Engineer: The binder, a nanobody, covers a mostly helical surface of a carrier domain-containing protein, where a hydrophobic patch is bordered by polar and charged side chains.

Target: MPDAIETAARSALAQVLPQDLPPEAIDPDADLEHLGLTSLNKVLFLTSVCDRVQVGLHHFTEHDLAAMRTLGQVVTALSRHAEVH

Starting binder: DVQLVESGGGLVQPGGSLRLSCAASGFTFSLYEMGWFRQAPGKEREFIGAIMPNGEPIYYEVSEKGRFTISRDNSKNTLYLQMNSLRPEDTAVYYCAAARIDSDGSMRYYWGQGTLVTVSS

Structure prediction before any mutation:
Amino acid sequence: MPDAIETAARSALAQVLPQDLPPEAIDPDADLEHLGLTSLNKVLFLTSVCDRVQVGLHHFTEHDLAAMRTLGQVVTALSRHAEVH
Amino acid sequence: DVQLVESGGGLVQPGGSLRLSCAASGFTFSLYEMGWFRQAPGKEREFIGAIMPNGEPIYYEVSEKGRFTISRDNSKNTLYLQMNSLRPEDTAVYYCAAARIDSDGSMRYYWGQGTLVTVSS
């Protein structure tokens, strides 16, 4: 069953990827940069997901943000903070 | 100190046009990816588009029909958004944003306070 974090992340990603990919078709292991995600769009998409799932973006250092290179890594990182906070 | 200051918002009738500006200071503008997003009250952020340091634009769902054009002038440290054929659903606060991965691997990002655009007949 998809969790709310993954659903939010897929929806926000589909809005910013240059490809015509439906949210459910995004490969969670694909390198987001190779799919065309820019640094700016990454931070904007993460901000949107964080707002929707009520995780503060401030929990992530600048290196944490740069290290999230796949949809799966984003979901894992957000899930860790959602459980703690 | 880093500043991103949006201007050019206001009230416009449907079908009208507005040009937004974002004046940047406090960082090396030419090295940053720049872009625009918007948010209406009670709605999620919507991504409009981005423009790379080299001037190559990227447009997303909101702007993919050619109504919005992003440009930048690195000599003036200014980002622009030209909006044409405006509709009531374009009513929102429009924000400019900047981001870059620094040499130490950290992501630097900033965004401004926003400028209100109201499209109403």
């Amino acid at each position: 069953m998809p969790d709310a974090i993954e659903t939010a992340a897929r929806s926000a990603l589909a809005q910013v990827l240059p490809q015509d990919l439906p949210p459910e078709a995004i490969d969670p292991d694909a390198d987001l940069e190779h799919l065309g995600l820019t640094s700016l769009n990454k931070v904007l998409f993460l901000t949107s997901v964080c707002d929707r799932v009520q995780v503060g973006l401030h929990h992530f250092t600048e290196h944490d943000l740069a290290a999230m290179r796949t949809l799966g890594q984003v979901v894992t990182a957000l899930s860790r903070h959602a459980e703690v906070h | 100190d880093v500043q991103l200051v949006e201007s050019g918002g206001g009230l416009v009738q449907p079908g009208g046009s507005l040009r937004l500006s974002c004046a940047a200071s406090g960082f090396t503008f030419s090295l940053y990816e720049m872009g625009w997003f918007r948010q209406a009250p009670g709605k999620e952020r919507e991504f409009i588009g981005a423009i790379m340091p080299n001037g190559e634009p990227i447009y997303y769902e909101v702007s993919e029909k050619g109504r919005f054009t992003i440009s930048r002038d690195n000599s003036k440290n200014t980002l622009y958004l030209q909006m044409n054929s405006l509709r009531p659903e374009d009513t929102a606060v429009y924000y400019c944003a900047a981001a870059r991965i620094d040499s130490d691997g950290s992501m630097r990002y900033y965004w401004g306070q926003g400028t209100l655009v109201t499209v109403s007949s």

How do they meet?

Analyst: All structures and outcomes here are computer predictions, not measurements. Numbering runs sequentially along each chain, without an antibody scheme. The binder's CDR3 loop covers target Val43, Leu57, Glu62 and Leu65, while its framework aromatics meet Val16, Leu44 and Thr47. Binder Glu33 hydrogen-bonds to the target stretch from Thr38 to Leu40. Each trial is compared with the parent sequence, meaning the best design so far.

Engineer: Does Ala99Gly/Ser106Ala/Tyr109Ile in CDR3 weaken the interaction?

Analyst: Yes, it weakens the predicted interaction. In the parent sequence, Ala99 rests on target Ser39 and Leu40, Ser106 on Glu62, and Tyr109 on Val43, Leu57 and Leu65. The variant has no reliable pose. All three side chains shrink, so lost packing is plausible, but no single swap can be blamed.

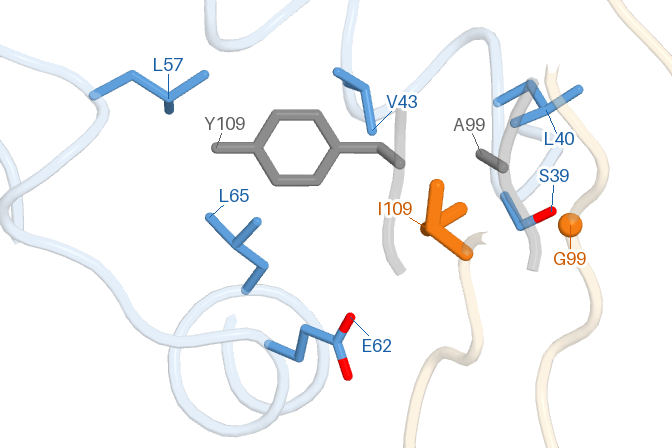
Tyr109Ile and Ala99Gly, with old side chains in gray and new in orange, near target Ser39, Leu40, Val43, Leu57 and Leu65 in blue. The close-ups each come from a single predicted structure, whose polar contacts are dashed; the text counts only contacts that most of the models share.

Engineer: Describe the change in predicted affinity from Ala97Phe.

Analyst: Predicted affinity falls. Ala97, at the base of CDR3, grazes target Leu40 and Leu44. A phenyl ring suits leucines chemically but may not fit here, and the variant cannot be placed with confidence.

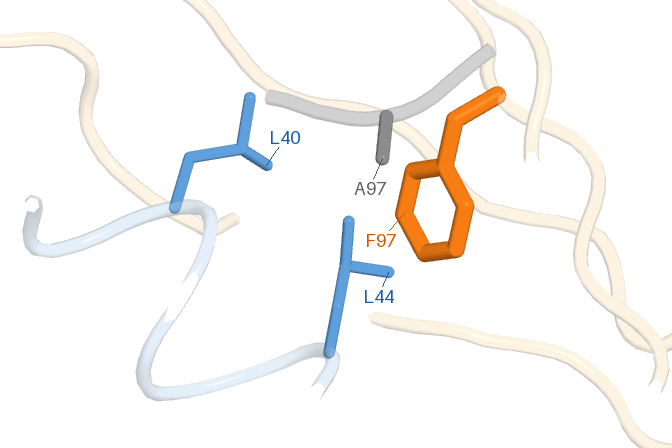
Ala97Phe beside target Leu40 and Leu44.

Engineer: Does Gly35Asn in CDR1 make this a better binder?

Analyst: No, it is predicted to be a worse one. Gly35 lies just against target Leu40. Asparagine yields no dependable pose, perhaps because it pushes a polar amide into a tight space beside that leucine.

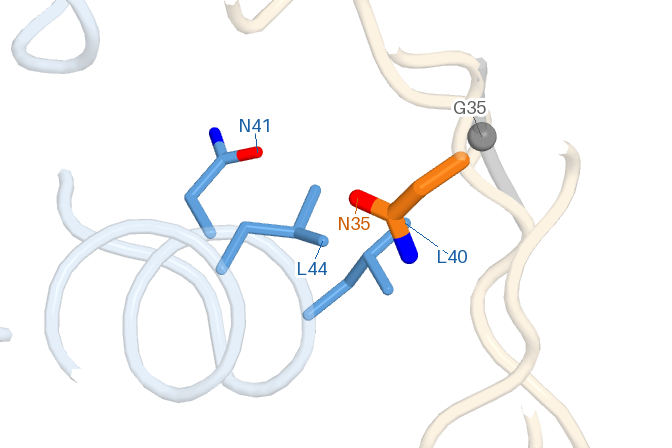
Gly35Asn laid onto the parent sequence's pose, near target Leu40, Asn41 and Leu44.

Engineer: Does Ala98Val loosen the hold on the target?

Analyst: Yes, the modelled interaction weakens. Ala98 in CDR3 only brushes target Leu40, and with valine the binding geometry is uncertain. The branched side chain might disturb the loop's base, though the contacts do not settle it.

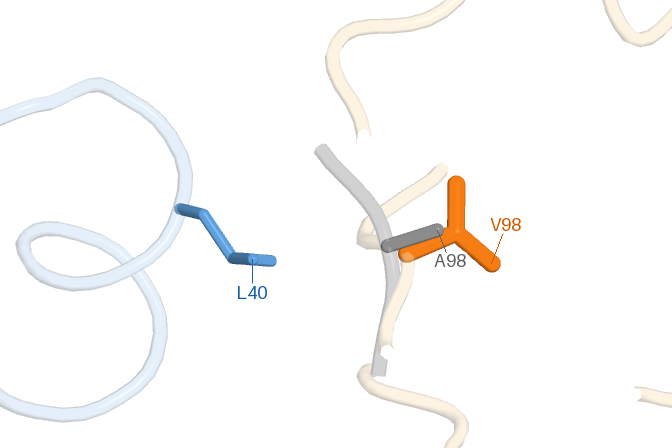
Ala98Val beside target Leu40.

Engineer: What happens to predicted affinity with Gly35Tyr?

Analyst: Predicted affinity drops. A large ring replaces the glycine next to target Leu40, and no convincing complex emerges. Since asparagine also loses, this position may have little room for a side chain.

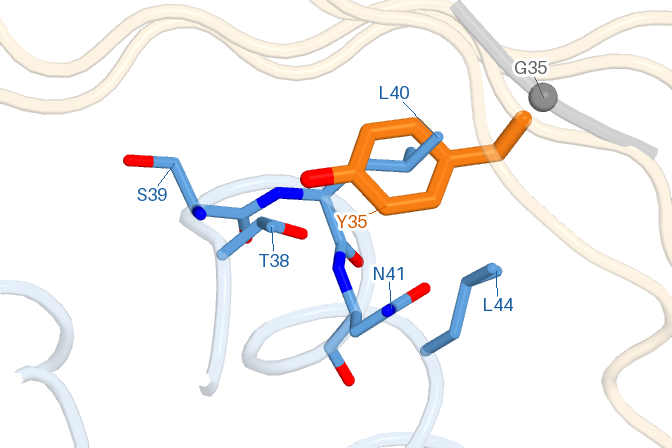
Gly35Tyr overlaid on the parent sequence's pose, near target Thr38, Ser39, Leu40, Asn41 and Leu44.

Engineer: Does Met107Leu in CDR3 improve the binder?

Analyst: Yes, by prediction it does. Methionine lies against target Ser39, Lys42, Val43 and Leu65, with a backbone-to-backbone hydrogen bond to Glu62. Leucine keeps all of that and adds Ala66, while binder Trp111 picks up target Leu44. Its branched, less flexible shape probably fits this largely hydrophobic site more closely. Leu107 enters the parent sequence.

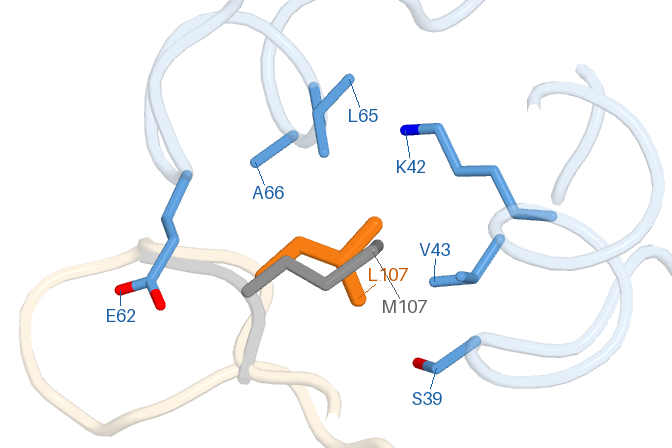
Met107Leu among target Ser39, Lys42, Val43, Glu62, Leu65 and Ala66.

Engineer: Does Ala50Arg/Ala97Tyr/Ser106Lys weaken the interaction?

Analyst: Yes, the computed interaction is far weaker. Ala50 in CDR2 and Ala97 both skim target Leu40, and Ser106 meets Glu62. The variant finds no trustworthy pose. Bulk and charge around that leucine could be responsible, but the swaps' effects cannot be separated.

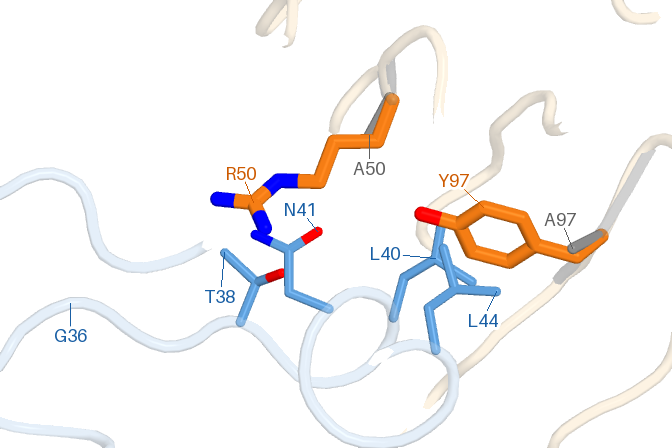
Ala50Arg and Ala97Tyr laid onto the parent sequence's pose, near target Thr38, Leu40, Asn41 and Leu44.

Engineer: Describe the effect of Leu107Tyr on predicted affinity.

Analyst: Predicted affinity falls sharply. Leucine nestles among target Val43, Leu65 and Ala66, whereas tyrosine leaves the binder without a clear placement. Its long, rigid ring is probably too large for the site.

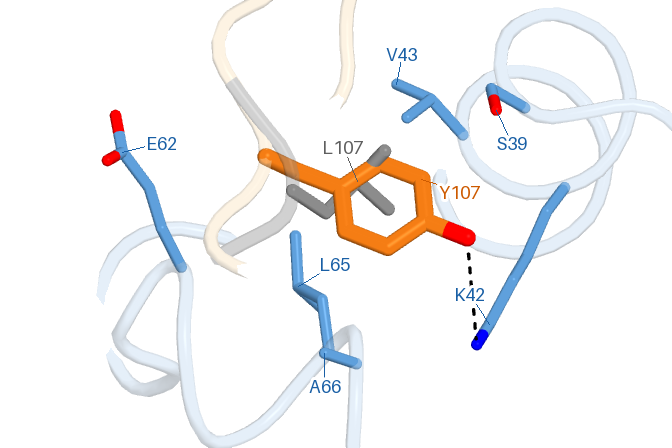
Leu107Tyr with target Val43, Leu65, Ala66 and their neighbors.

Engineer: Is the binder better with Arg100Leu?

Analyst: No, it is predicted to be much worse. Arg100 in CDR3 has only a glancing contact with target Ser39, and the leucine variant's pose is unresolved. So slight a contact does not explain so large a loss.

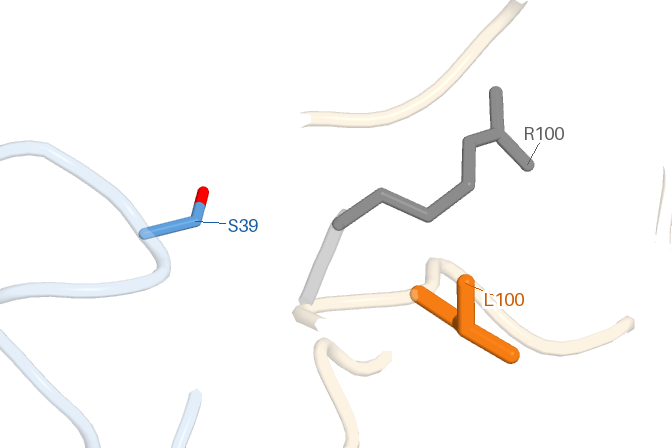
Arg100Leu overlaid on the parent sequence's pose, beside target Ser39.

Engineer: Does Asp104Leu weaken binding?

Analyst: No, predicted binding is essentially unaffected. Either residue at this CDR3 position only grazes target His63. Elsewhere, binder Tyr60 gains contact with target Pro18, while binder Glu61 comes near the like charge of target Asp20. The parent sequence keeps Asp104.

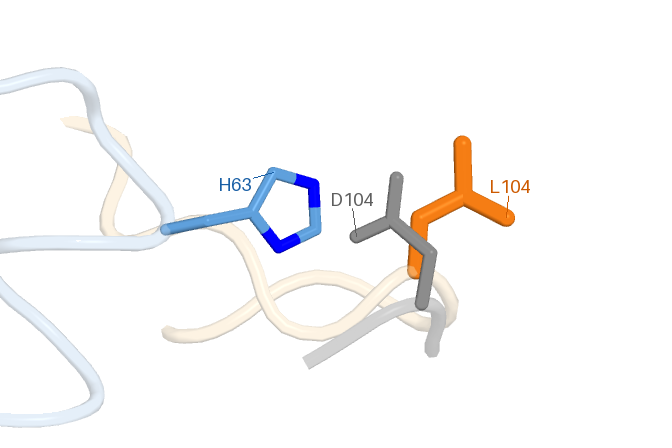
Asp104Leu beside target His63.

Engineer: How does predicted affinity respond to Ala50Met?

Analyst: Predicted affinity rises. Alanine hardly reaches target Leu40, but methionine settles against both Leu40 and Asn41, suggesting that a flexible, nonpolar chain fills spare room there. Binder Glu33 also gains packing against target Thr38, and binder Tyr60 regains a hydrogen bond to the target's Val16 backbone. Met50 is carried forward.

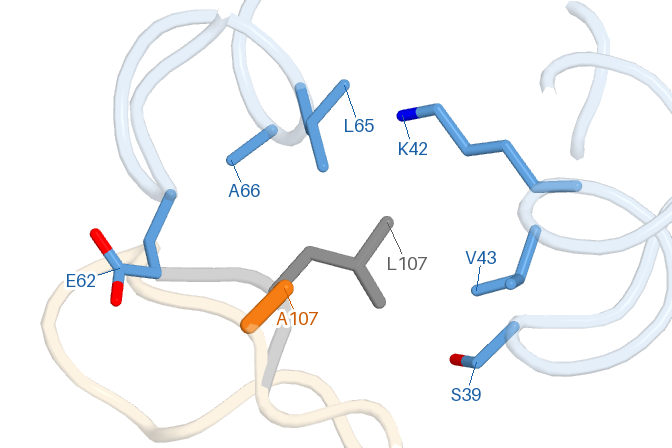
Leu107Ala with target Val43, Leu65, Ala66 and their neighbors.

Engineer: Before building on Met50, take the parent sequence that still has Ala50. Does Leu107Ala make that a better binder?

Analyst: No, a much worse one in the prediction. A lone methyl group probably cannot span the space leucine fills between target Val43, Leu65 and Ala66, and no reliable pose remains.

Engineer: In that same background, does Leu107Glu weaken the interaction?

Analyst: Yes, the modelled interaction weakens greatly. Glutamate is near leucine in size, but it would bury a charge beside target Val43 and Leu65, close to the acidic Glu62. That is an inference, since the variant's placement is uncertain.

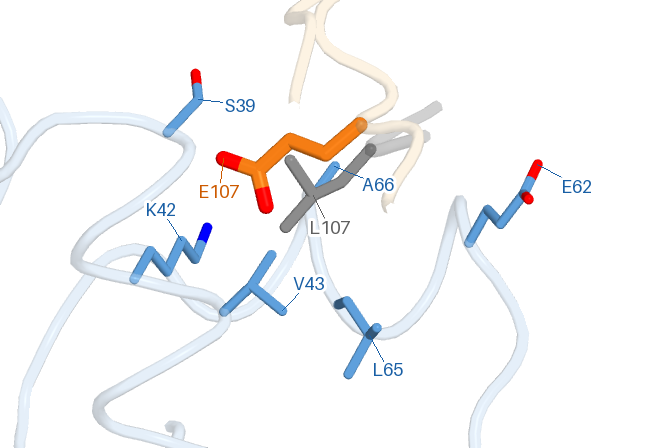
Leu107Glu laid onto the parent sequence's pose, near target Lys42, Val43, Glu62 and Leu65.

Engineer: So which sequence goes forward?

Analyst: The one with Ala50Met and Leu107, given its higher predicted affinity. Its methionine shows that position 50 has room for a longer side chain beside target Leu40, which positions 35 and 97 appear to lack.

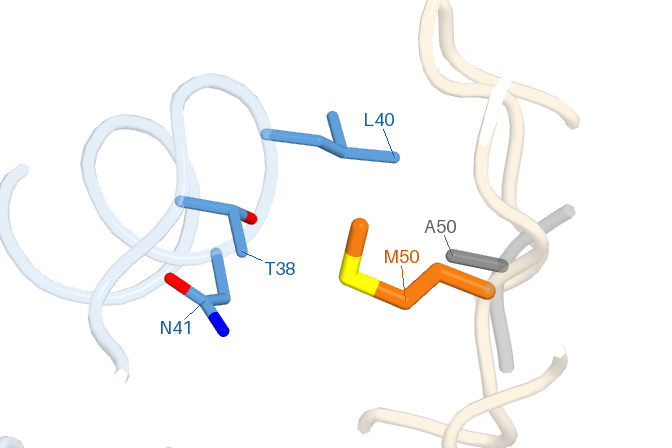
Ala50Met beside target Thr38, Leu40 and Asn41.

Engineer: Describe the change in predicted affinity from Ser106Leu.

Analyst: Predicted affinity holds steady. In the parent sequence, serine touches target Glu62 and hydrogen-bonds to His63. Leucine gives up that bond but lies against both residues, apparently an even trade. Serine stays.

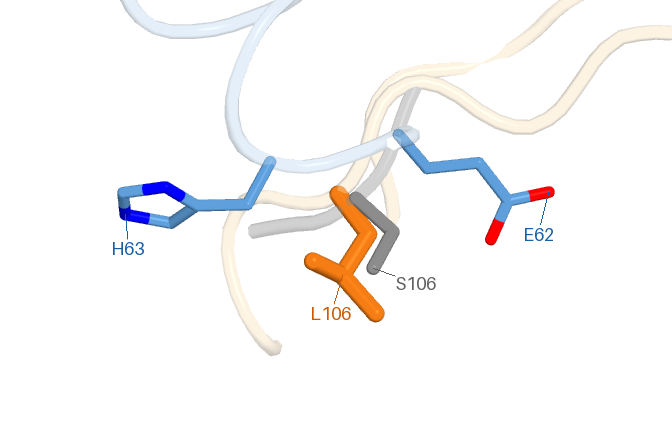
Ser106Leu beside target Glu62 and His63.

Engineer: Does Met34Val/Ala97Val/Ser106Leu make a better binder?

Analyst: No, it is predicted to be worse. Position 34 in CDR1 still just brushes target Leu40, Val97 now presses against it, and Leu106 contacts Glu62 without serine's bond to His63. Meanwhile binder Phe37, Phe47 and Met52 lose target Leu44, Val16 and Thr38, respectively. Ser106Leu alone is neutral, so suspicion falls on the valines or the combination.

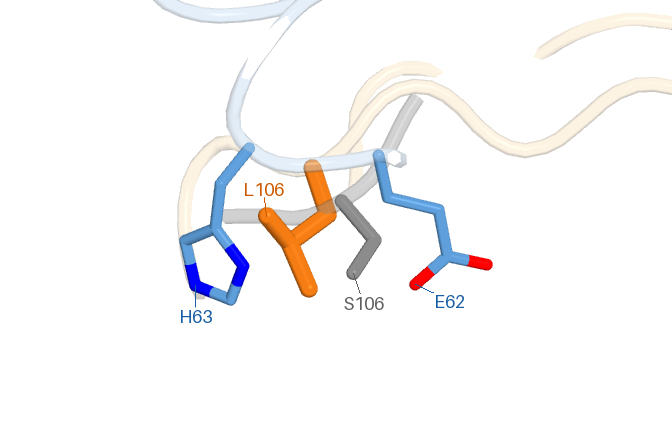
The Ser106Leu swap of this variant, with target Glu62 and His63.

Engineer: Does Arg100Phe weaken the interaction?

Analyst: Yes, the predicted interaction is far weaker. Arginine's light touch on target Ser39 again explains little, and the variant has no dependable pose. With two hydrophobic replacements losing heavily, arginine may be supporting the shape of CDR3.

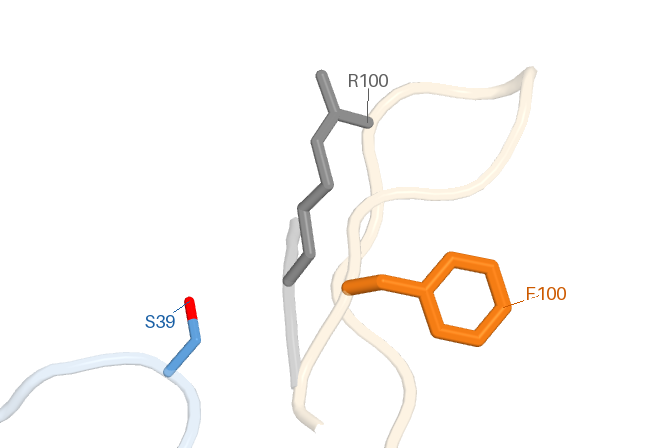
Arg100Phe overlaid on the parent sequence's pose, beside target Ser39.

Engineer: What does Met50Ala/Ser106Ala/Tyr109Ser do to predicted affinity?

Analyst: Predicted affinity falls. Ala50 loses target Asn41 and scarcely reaches Leu40, Ala106 meets Glu62 and His63, and Ser109 keeps Val43 but loses Leu57 and Leu65. Binder Phe47 trades target Val16 for Leu40 and Asn41, and binder Tyr60 loses its bond to Val16. Thinner packing at 50 and 109 is a likely cause, though neither is isolated here.

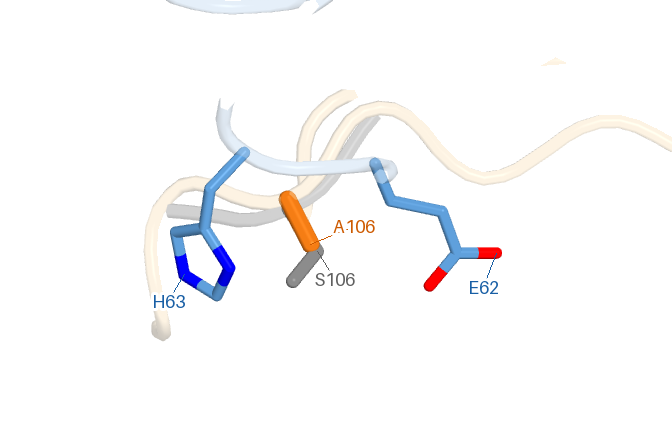
Ser106Ala beside target Glu62 and His63.

Engineer: Does Tyr109Leu improve the binder?

Analyst: No, it is expected to bind far worse. Tyrosine spans target Val43, Leu57 and Leu65, while leucine gives no convincing complex. Hydrophobicity alone seems insufficient, and the ring's reach and flat shape may matter.

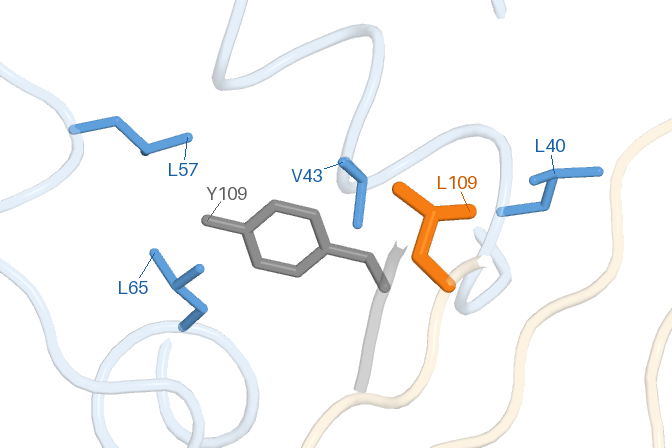
Tyr109Leu among target Leu40, Val43, Leu57 and Leu65.

Engineer: Does Ile58Leu/Ser106Ala/Arg108Lys weaken the interaction?

Analyst: No, the predicted interaction tightens. Ile58 in CDR2 has no stable contact, whereas leucine grazes target Pro18. Ala106 lies against Glu62 and His63 without serine's hydrogen bond. Lys108 keeps arginine's salt bridge to Glu62 and adds packing there. Binder Ile101 regains target Ala66, and binder Leu107 loses Lys42. All three swaps enter the parent sequence, with the credit unassigned.

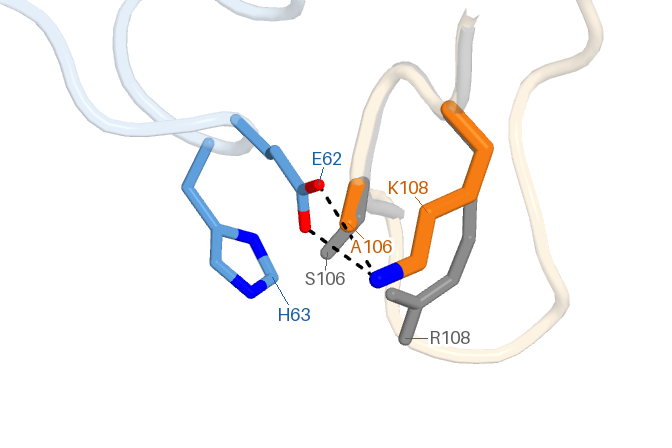
Ser106Ala and Arg108Lys beside target Glu62 and His63.

Engineer: Which design ranks best overall?

Analyst: The one carrying Ala50Met/Ile58Leu/Ser106Ala/Met107Leu/Arg108Lys. It is predicted to bind far better than the start, with a confidently modelled interface.

Its sequence: DVQLVESGGGLVQPGGSLRLSCAASGFTFSLYEMGWFRQAPGKEREFIGMIMPNGEPLYYEVSEKGRFTISRDNSKNTLYLQMNSLRPEDTAVYYCAAARIDSDGALKYYWGQGTLVTVSS

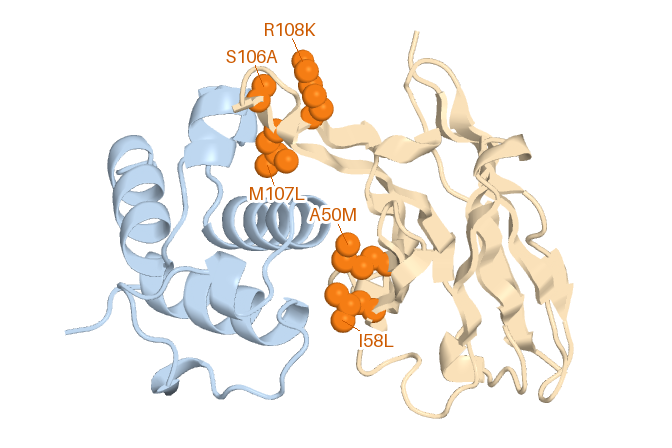
The whole final complex, with the target pale blue, the binder pale orange, and side chains that differ from the start as orange spheres.

Engineer: What does this target want from a binder?

Analyst: The predictions favor closely fitted hydrophobic side chains: leucine at binder position 107 against target Val43, Leu65 and Ala66, tyrosine at 109 across Val43, Leu57 and Leu65, and methionine at 50 over Leu40.

Around these, they favor a positive residue at 108 for target Glu62. The best design also keeps salt bridges from binder Glu44 and Arg45 to target Arg52 and Asp51, hydrogen bonds from binder Glu33 and Tyr60, and packing from binder Phe37, Phe47 and Trp111, although no swap tests those positions. Binder positions 104 and 106, near target His63, tolerate some change.

The predictions argue against enlarging binder Gly35, Ala97 or Ala98, making Arg100 hydrophobic, removing the ring at 109, or putting a tiny, aromatic or acidic residue at 107.